A nanobody against a BLUF domain-containing protein

The target was a protein containing a BLUF domain, a fold known for sensing blue light through a bound flavin.

Target sequence: MDASKPRLCRLIYFSSVSSHLQESDLDDILAESIKRNERDGITGLLAYDEFNFMQVLEGEEDAVNRLYLGITADPRHQDVRLIQYEQIDHCQFDDWAMALAKLPEVPGNYINKLYGGFKPQLFSTRDALIYFNFLRNYLKRAA

Starting nanobody: QVQLQESGGGLVQPGGSLRLSCAASGTTFGLYLLGWYRQAPGKERELVASITRSGKAEYAESVEGRFTISRDNVKNTLYLQMNSLKPEDTAMYYCRDDSSRSWGQGTQVTVSS

This is the structural model for those sequences.
């Protein structure tokens, strides 16, 4: 290991939306996230529905930790819960500064079938990783 | 992958106007933050203007009041109306989807007498 290099990490969390946000509010919040992630060298994916967020973030450990602390203090997020924090050698979800999916029912989404929909409060770490791998592949093909 | 294609560049006199267009194709899922960037010879690429999907725009100080960014979410097309052009606006102009970090190939704008 090269101890002189900043360590990369992956962080997955879910949260509840604090109120019924308008679609335009979500677009603006996501644009802010894209700008911040581009500036700070963070990449990731955000899955959401009307009531829930689940997000994977990858980047330098200090930057990701600062961002996560900001998320936990943000009143727009409720019931924030960390699903995974892991030091990594290489980013896996780094095609985007932040790609967003309001989740359609897509064929082959095993985790949605298993839980009867997008229910990140019930996902294990393995479930969340499977979910984001599926989402990454879907977005690459849809791209 | 989103594919971006700019058009509308050209040669124009100082004080003139141009309208740039950027057509997005391939997959156009998201497009939450689109921007126009420019790069003059020997300089770093800089943000000119950005616009969210809801229509909220931001501008570099050097172009505010002269340039207007807009987008058509049905056609997935980004626009830049450039008025009162100055020689210092001469640059290659690029369209970018900031979410996917995808770039167009650029369109040249040259402002000279």
């Amino acid at each position: 290991m090269d101890a002189s290099k900043p360590r990369l990490c992956r962080l997955i969390y879910f949260s509840s939306v604090s109120s019924h946000l308008q679609e335009s509010d979500l677009d603006d919040i996501l644009a802010e996230s894209i700008k911040r992630n581009e500036r700070d060298g963070i990449t990731g994916l955000l899955a959401y529905d009307e009531f829930n967020f689940m997000q994977v973030l990858e980047g330098e450990e200090d930057a990701v930790n600062r961002l996560y602390l900001g998320i936990t203090a943000d009143p727009r997020h409720q019931d924030v819960r960390l699903i995974q924090y892991e030091q990594i050698d290489h980013c896996q979800f780094d095609d985007w500064a932040m790609a967003l999916a309001k989740l359609p029912e897509v064929p082959g989404n095993y985790i949605n079938k298993l839980y009867g929909g997008f229910k990140p409060q019930l996902f294990s770490t393995r479930d969340a990783l499977i979910y984001f791998n599926f989402l990454r592949n879907y977005l690459k093909r849809a791209a | 992958q989103v594919q971006l294609q700019e058009s509308g560049g050209g040669l124009v006199q100082p004080g003139g106007s141009l309208r740039l267009s950027c057509a997005a194709s391939g997959t156009t899922f998201g497009l939450y933050l689109l921007g126009w960037y420019r790069q003059a010879p020997g300089k770093e690429r800089e943000l000119v203007a950005s616009i969210t999907r809801s229509g909220k725009a931001e501008y570099a100080e050097s172009v505010e009041g002269r340039f207007t960014i807009s987008r058509d979410n049905v056609k997935n097309t980004l626009y830049l109306q450039m008025n009162s052009l100055k020689p210092e606006d001469t640059a290659m102009y690029y369209c970018r989807d900031d979410s996917s970090r995808s770039w167009g190939q650029g369109t040249q704008v040259t402002v000279s007498s």

The site included a helical stretch of the target, where hydrophobic L30, A31 and I34 lay among charged D27, D28, K35 and E38. It extended over the loop and strand from D94 to L100 and the tail from Y138 to A143. Both chains are numbered sequentially, without an antibody numbering scheme. All structures and all changes in binding were predicted by computation, and none was checked by measurement.

The first design changed G to F at position 26 and Y to I at position 32, both in CDR1. Predicted affinity was higher. The starting nanobody had no reliable placement, but now I32 nestled against target L30, A31, I34 and L100, a patch suited to a compact aliphatic side chain. F26 made no lasting contact, although its contribution was not tested separately. This became the running best.

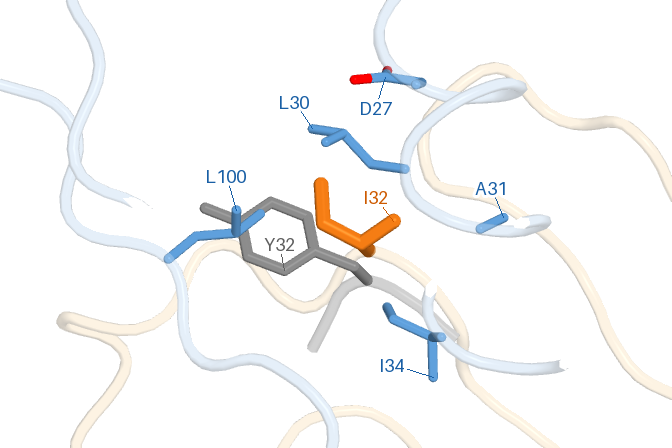
Y to I at position 32 is shown near target L30, A31, I34 and L100, with the old side chain gray, the new one orange and target residues blue. Dashes in these pictures mark polar contacts in a single prediction; a bond that most other predictions lack is treated as absent in the text.

Substituting I to L at position 32 and S to A at position 99, in CDR3, was expected to reduce affinity. The binding mode became uncertain. I32 had filled the hydrophobic patch, while S99 had rested on target I34 and hydrogen-bonded to the backbone of A97 and M98. Leucine's different branching or the missing hydroxyl could have been responsible.

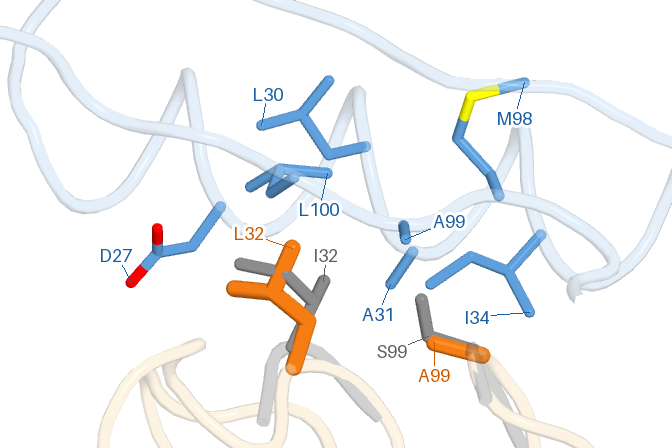
I to L at position 32 and S to A at position 99 are shown with target L30, I34, M98 and L100.

With R to Y at position 53 and K to E at position 56 in CDR2, plus R to T at position 96 in CDR3, computed binding went down sharply. No dependable orientation remained. R53 and R96 had formed salt bridges with target D27 and E38, and K56 had grazed D28. Removing positive charge beside these acids was a plausible cause.

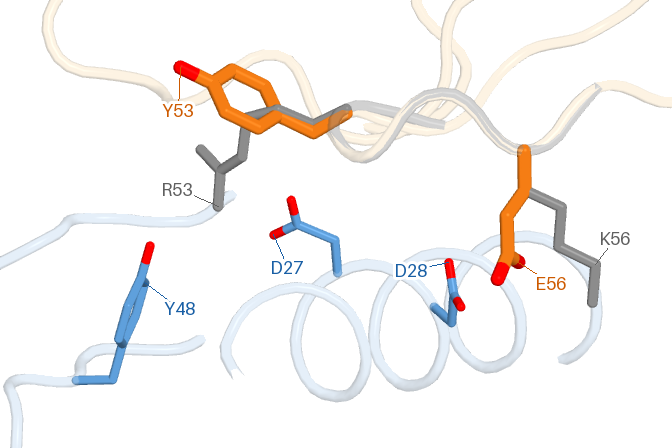
R to Y at position 53 and K to E at position 56 are overlaid on the earlier pose near target D27 and D28.

The next design combined L to Y at position 33, in CDR1, with S to A at position 99. It was predicted to diminish binding greatly, and could not be placed reliably. L33 had lain against target I34 and K35, where tyrosine may have been too bulky, but S99's contacts along the target backbone were also at stake.

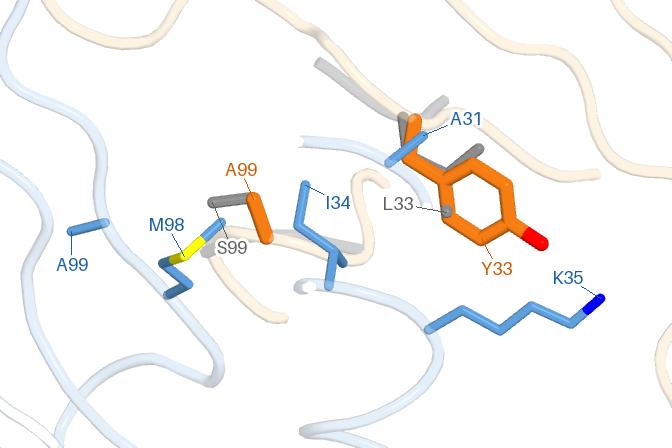
L to Y at position 33 and S to A at position 99 are shown with target I34, K35 and M98.

After R to N at position 53, S to I at position 100 and R to Y at position 101, predicted affinity was much lower. The complex lost its definition. Besides R53's bridge to target D27, this removed R101, which had paired with E38, hydrogen-bonded to the D94 backbone and leaned on W96. S100 had only brushed D95 and W96.

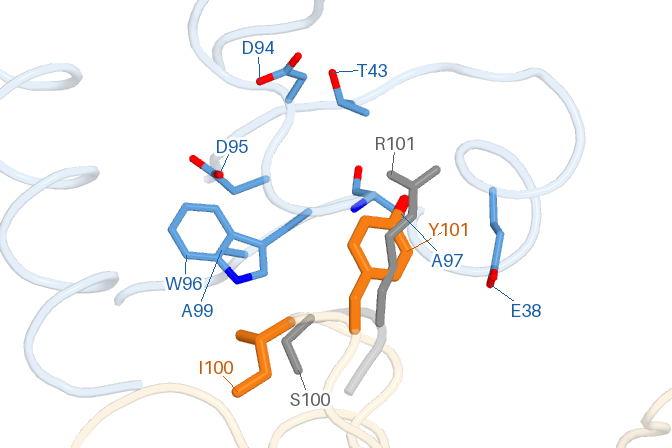
S to I at position 100 and R to Y at position 101 are shown near target E38, D94, D95 and W96.

Changing T to L at position 28, S to D at position 54 and S to V at position 100 was expected to reduce affinity substantially. No clear arrangement emerged. T28 had touched target Y138, S100 had been peripheral, and S54 had hydrogen-bonded to D27 and D28. An aspartate facing those two acids was probably repelled.

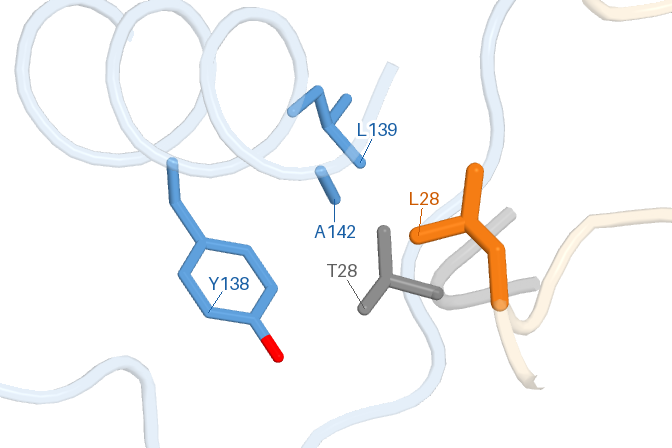
T to L at position 28 is shown with target Y138, L139 and A142.

Computed binding also went down steeply with F to H at position 29 and S to R at position 54. F29 had sat against target W96, A99 and L139, and S54 close to S24, D27 and D28. The variant had no settled position. Arginine complemented the local charge, but may have been too long to replace serine.

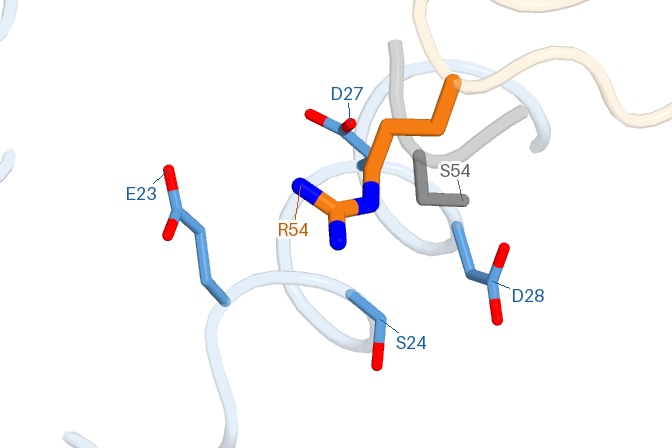
S to R at position 54 is shown with target S24, D27 and D28.

Another design reverted I to Y at position 32 and changed R to M at position 53. Predicted affinity was far lower. As in the starting nanobody, tyrosine came with an uncertain placement, suggesting that it fitted poorly against target L30, A31 and I34. The simultaneous loss of the D27 salt bridge clouded that inference.

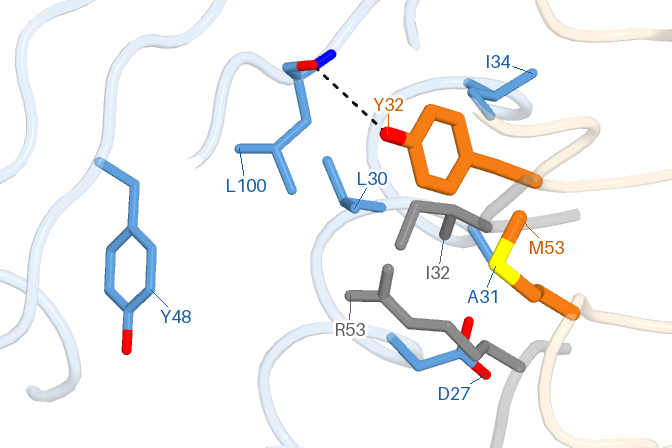
I to Y at position 32 and R to M at position 53 are shown with target D27, L30, A31 and I34.

T to K at position 28, F to N at position 29 and R to S at position 53 left computed binding about the same. K28 kept contact with target Y138, added L139 and hydrogen-bonded to the tail's backbone, though close to the like charge of R141. N29 retained only A99 among phenylalanine's partners. S53 replaced the D27 salt bridge with a hydrogen bond, so arginine was not indispensable here. Gains and losses apparently balanced, and the running best stayed.

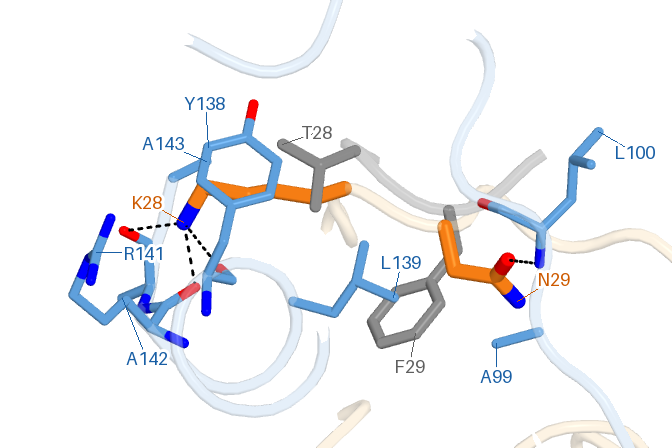
T to K at position 28 and F to N at position 29 are shown with target A99, Y138, L139 and R141.

The pairing of S to A at position 99 with R to E at position 101 was predicted to diminish binding severely. No trustworthy complex formed in the model. The charge reversal replaced a partner of target E38 with a likely source of repulsion, while alanine again took the place of the serine beside M98.

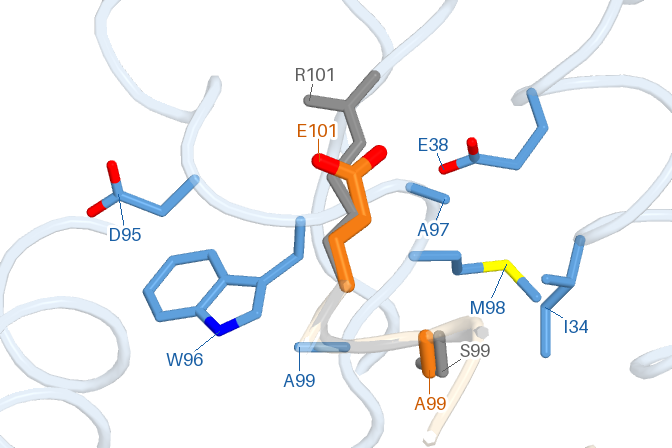
S to A at position 99 and R to E at position 101 are overlaid on the earlier pose near target E38, W96 and M98.

Predicted affinity was lower with F to W at position 26 and R to V at position 53. The placement was again doubtful. F26 had lacked a steady partner, so the contacts pointed more toward valine, which could offer target D27 neither a charge nor a side-chain hydrogen bond.

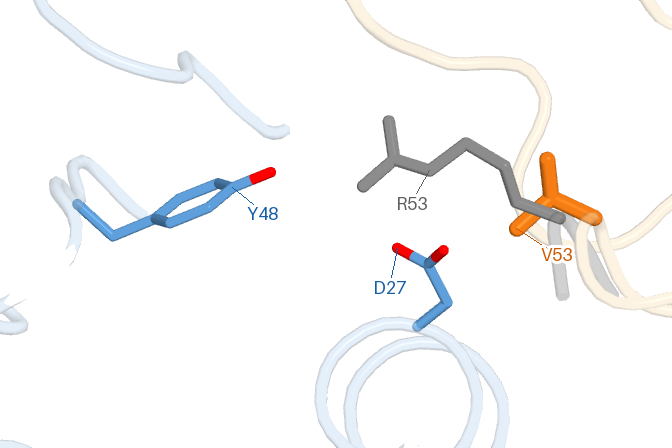
R to V at position 53 is shown with target D27 and Y48.

A design with T to E at position 28 and F to L at position 29 was expected to leave affinity essentially unchanged. E28 gave up target Y138 and only skimmed L100 and A142, while L29 kept L139 but lost W96 and A99. Phenylalanine's broad contact thus seemed dispensable, but neither substitution was kept.

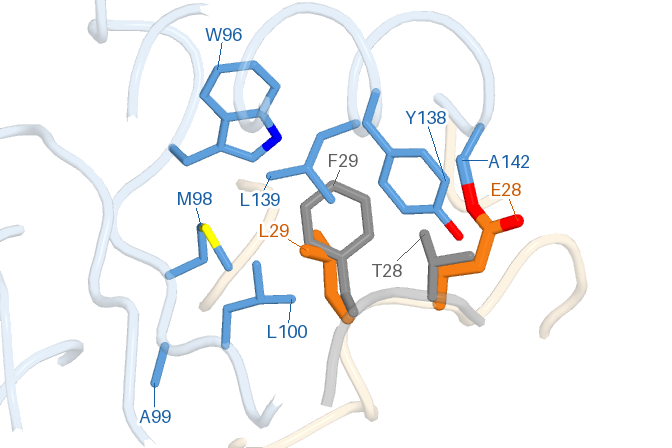
T to E at position 28 and F to L at position 29 are shown with target W96, Y138, L139 and A142.

When L to Y at position 33 accompanied T to V at position 52, computed binding went down heavily. The orientation was unresolved. L33 had covered target I34 and K35, and T52 had touched A31. Since valine resembles threonine in shape, crowding by tyrosine was the likelier explanation, though it was never tested alone.

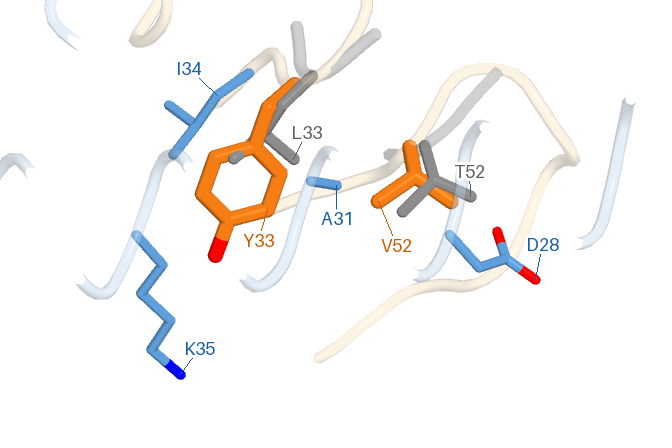
L to Y at position 33 and T to V at position 52 are shown with target A31, I34 and K35.

I to V at position 32 with S to Q at position 50, in CDR2, was predicted to diminish binding. V32 kept the same target partners, L30, A31, I34 and L100, and Q50 just reached K35, where serine had made no steady contact. The contacts did not explain the decline, though valine may have filled the patch less completely.

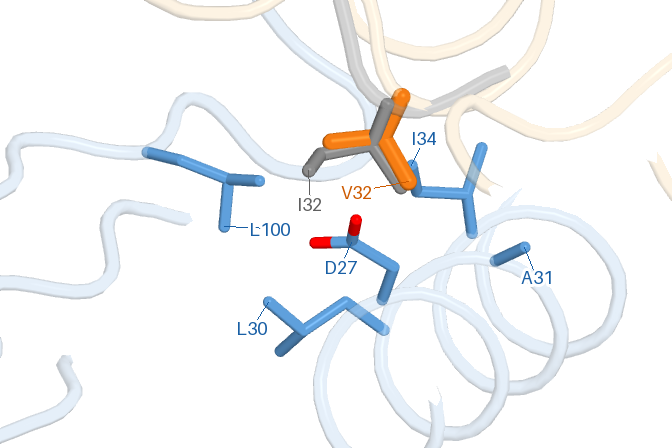
I to V at position 32 is shown with target L30, A31, I34 and L100.

With F to G at position 29 and S to D at position 54, predicted affinity was lower. G29 gained a backbone hydrogen bond with target L100 but gave up all of phenylalanine's packing. D54 lost serine's hydrogen bonds and put its negative charge beside D27 and D28, supporting the earlier suspicion of repulsion.

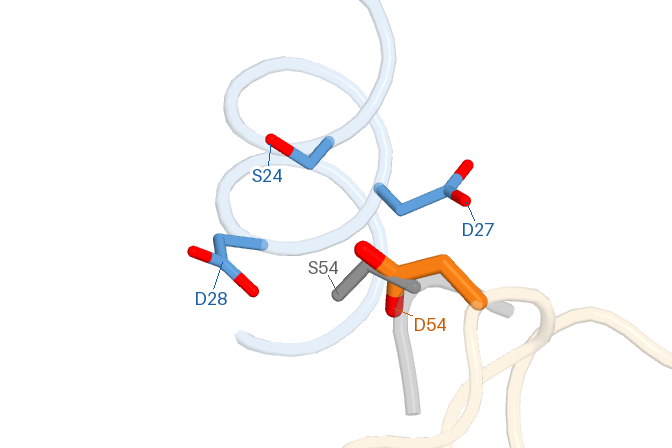
S to D at position 54 is shown with target S24, D27 and D28.

F to N at position 29 together with D to S at position 98, in CDR3, was expected to enhance affinity. N29 lost target W96 and L139, kept A99 and hydrogen-bonded to the L100 backbone. D98 had hovered near I34, E38 and A97, whereas S98 hydrogen-bonded to E38. Exchanging an acid for a donor beside that glutamate plausibly helped, even though R101 lost its bridge to it. Both substitutions entered the running best.

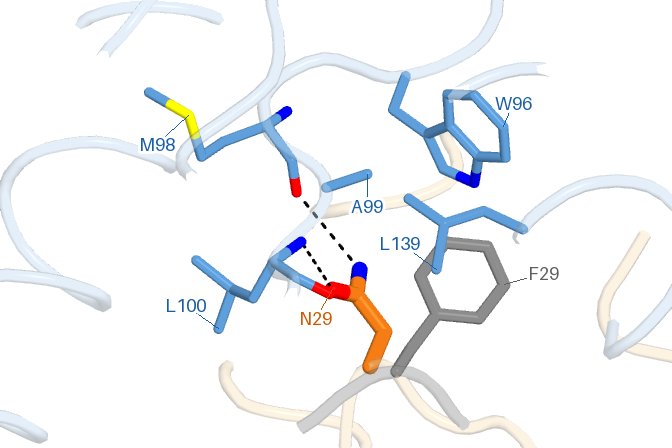
F to N at position 29 is shown with target W96, A99, L100 and L139.

On this background, R to Y at position 53 and S to F at position 100 were predicted to diminish binding strongly. The model no longer fixed the nanobody's position. Tyrosine removed the bridge to target D27, and phenylalanine introduced a large ring where serine had made only glancing contact with D95 and W96.

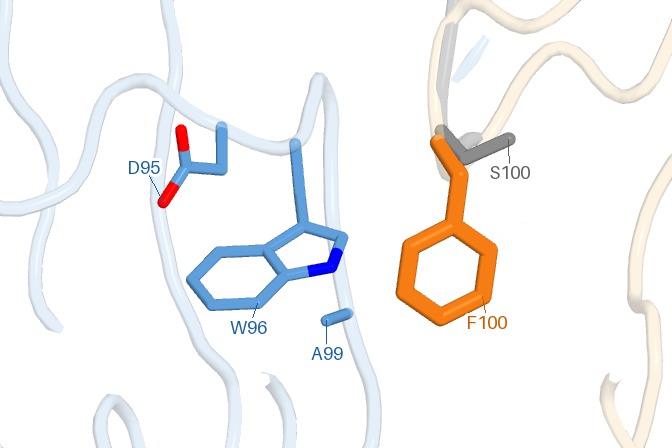
S to F at position 100 is shown with target D95, W96 and A99.

T to Q at position 28, S to Q at position 99 and S to T at position 100 were predicted to boost binding greatly. Where T28 had been only marginally in contact, Q28 lay against target L139 and hydrogen-bonded to the R141 backbone. Q99 kept serine's contacts with I34, A97 and M98 and extended to W96. T100 stayed peripheral, while F26 gained contact with A143. Glutamine's reach and polarity probably helped, but no substitution was isolated. All three were kept.

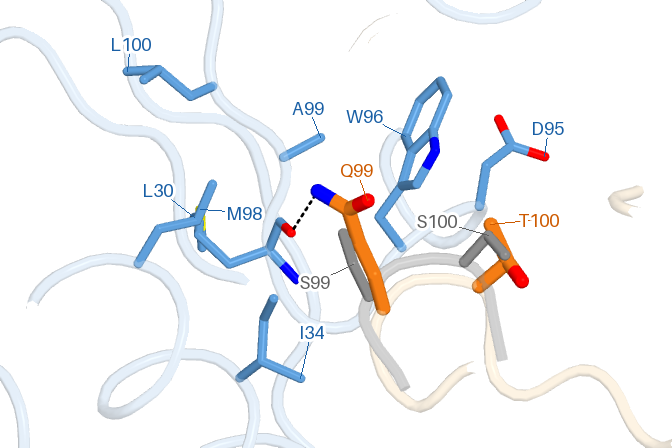
S to Q at position 99 and S to T at position 100 are shown with target I34, D95, W96 and M98.

That design was the best overall, with a confidently modelled interface and much higher predicted affinity than the start. It carried the new residues F26, Q28, N29, I32, S98, Q99 and T100.

Final nanobody: QVQLQESGGGLVQPGGSLRLSCAASFTQNGLILLGWYRQAPGKERELVASITRSGKAEYAESVEGRFTISRDNVKNTLYLQMNSLKPEDTAMYYCRDSQTRSWGQGTQVTVSS

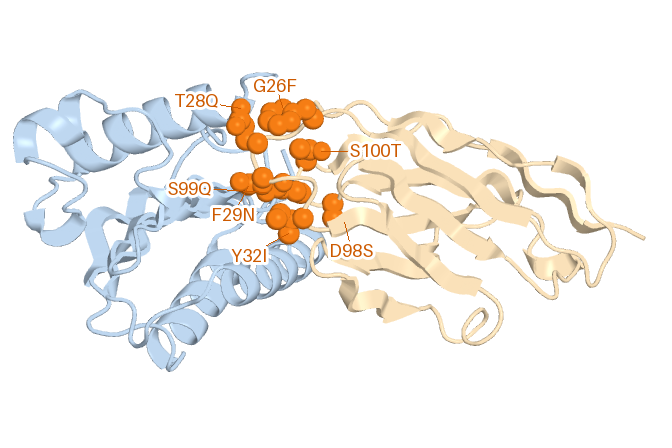
The final complex is shown with the target pale blue, the binder pale orange and the side chains that differ from the start as orange spheres.

The predictions favored an aliphatic center, with binder I32 and L33 on the target helix around I34 and T52 against A31. Around it they favored complementary charges and hydrogen bonds: binder R53 and S54 toward target D27 and D28, R96 and S98 toward E38, and E58 toward K35. Polar residues at binder positions 28, 29, 99 and 101 engaged the target backbone at R141, L100, M98 and D94, respectively, while F26 rested on A142 and A143.

The predictions disfavored tyrosine at binder positions 32 and 33, acids facing the target's acids, and alanine at position 99. Arginine or serine suited position 53, serine position 54, and serine or threonine position 100, where hydrophobic replacements always accompanied lower predicted affinity. Because substitutions were tested in groups, each of these preferences remained an inference.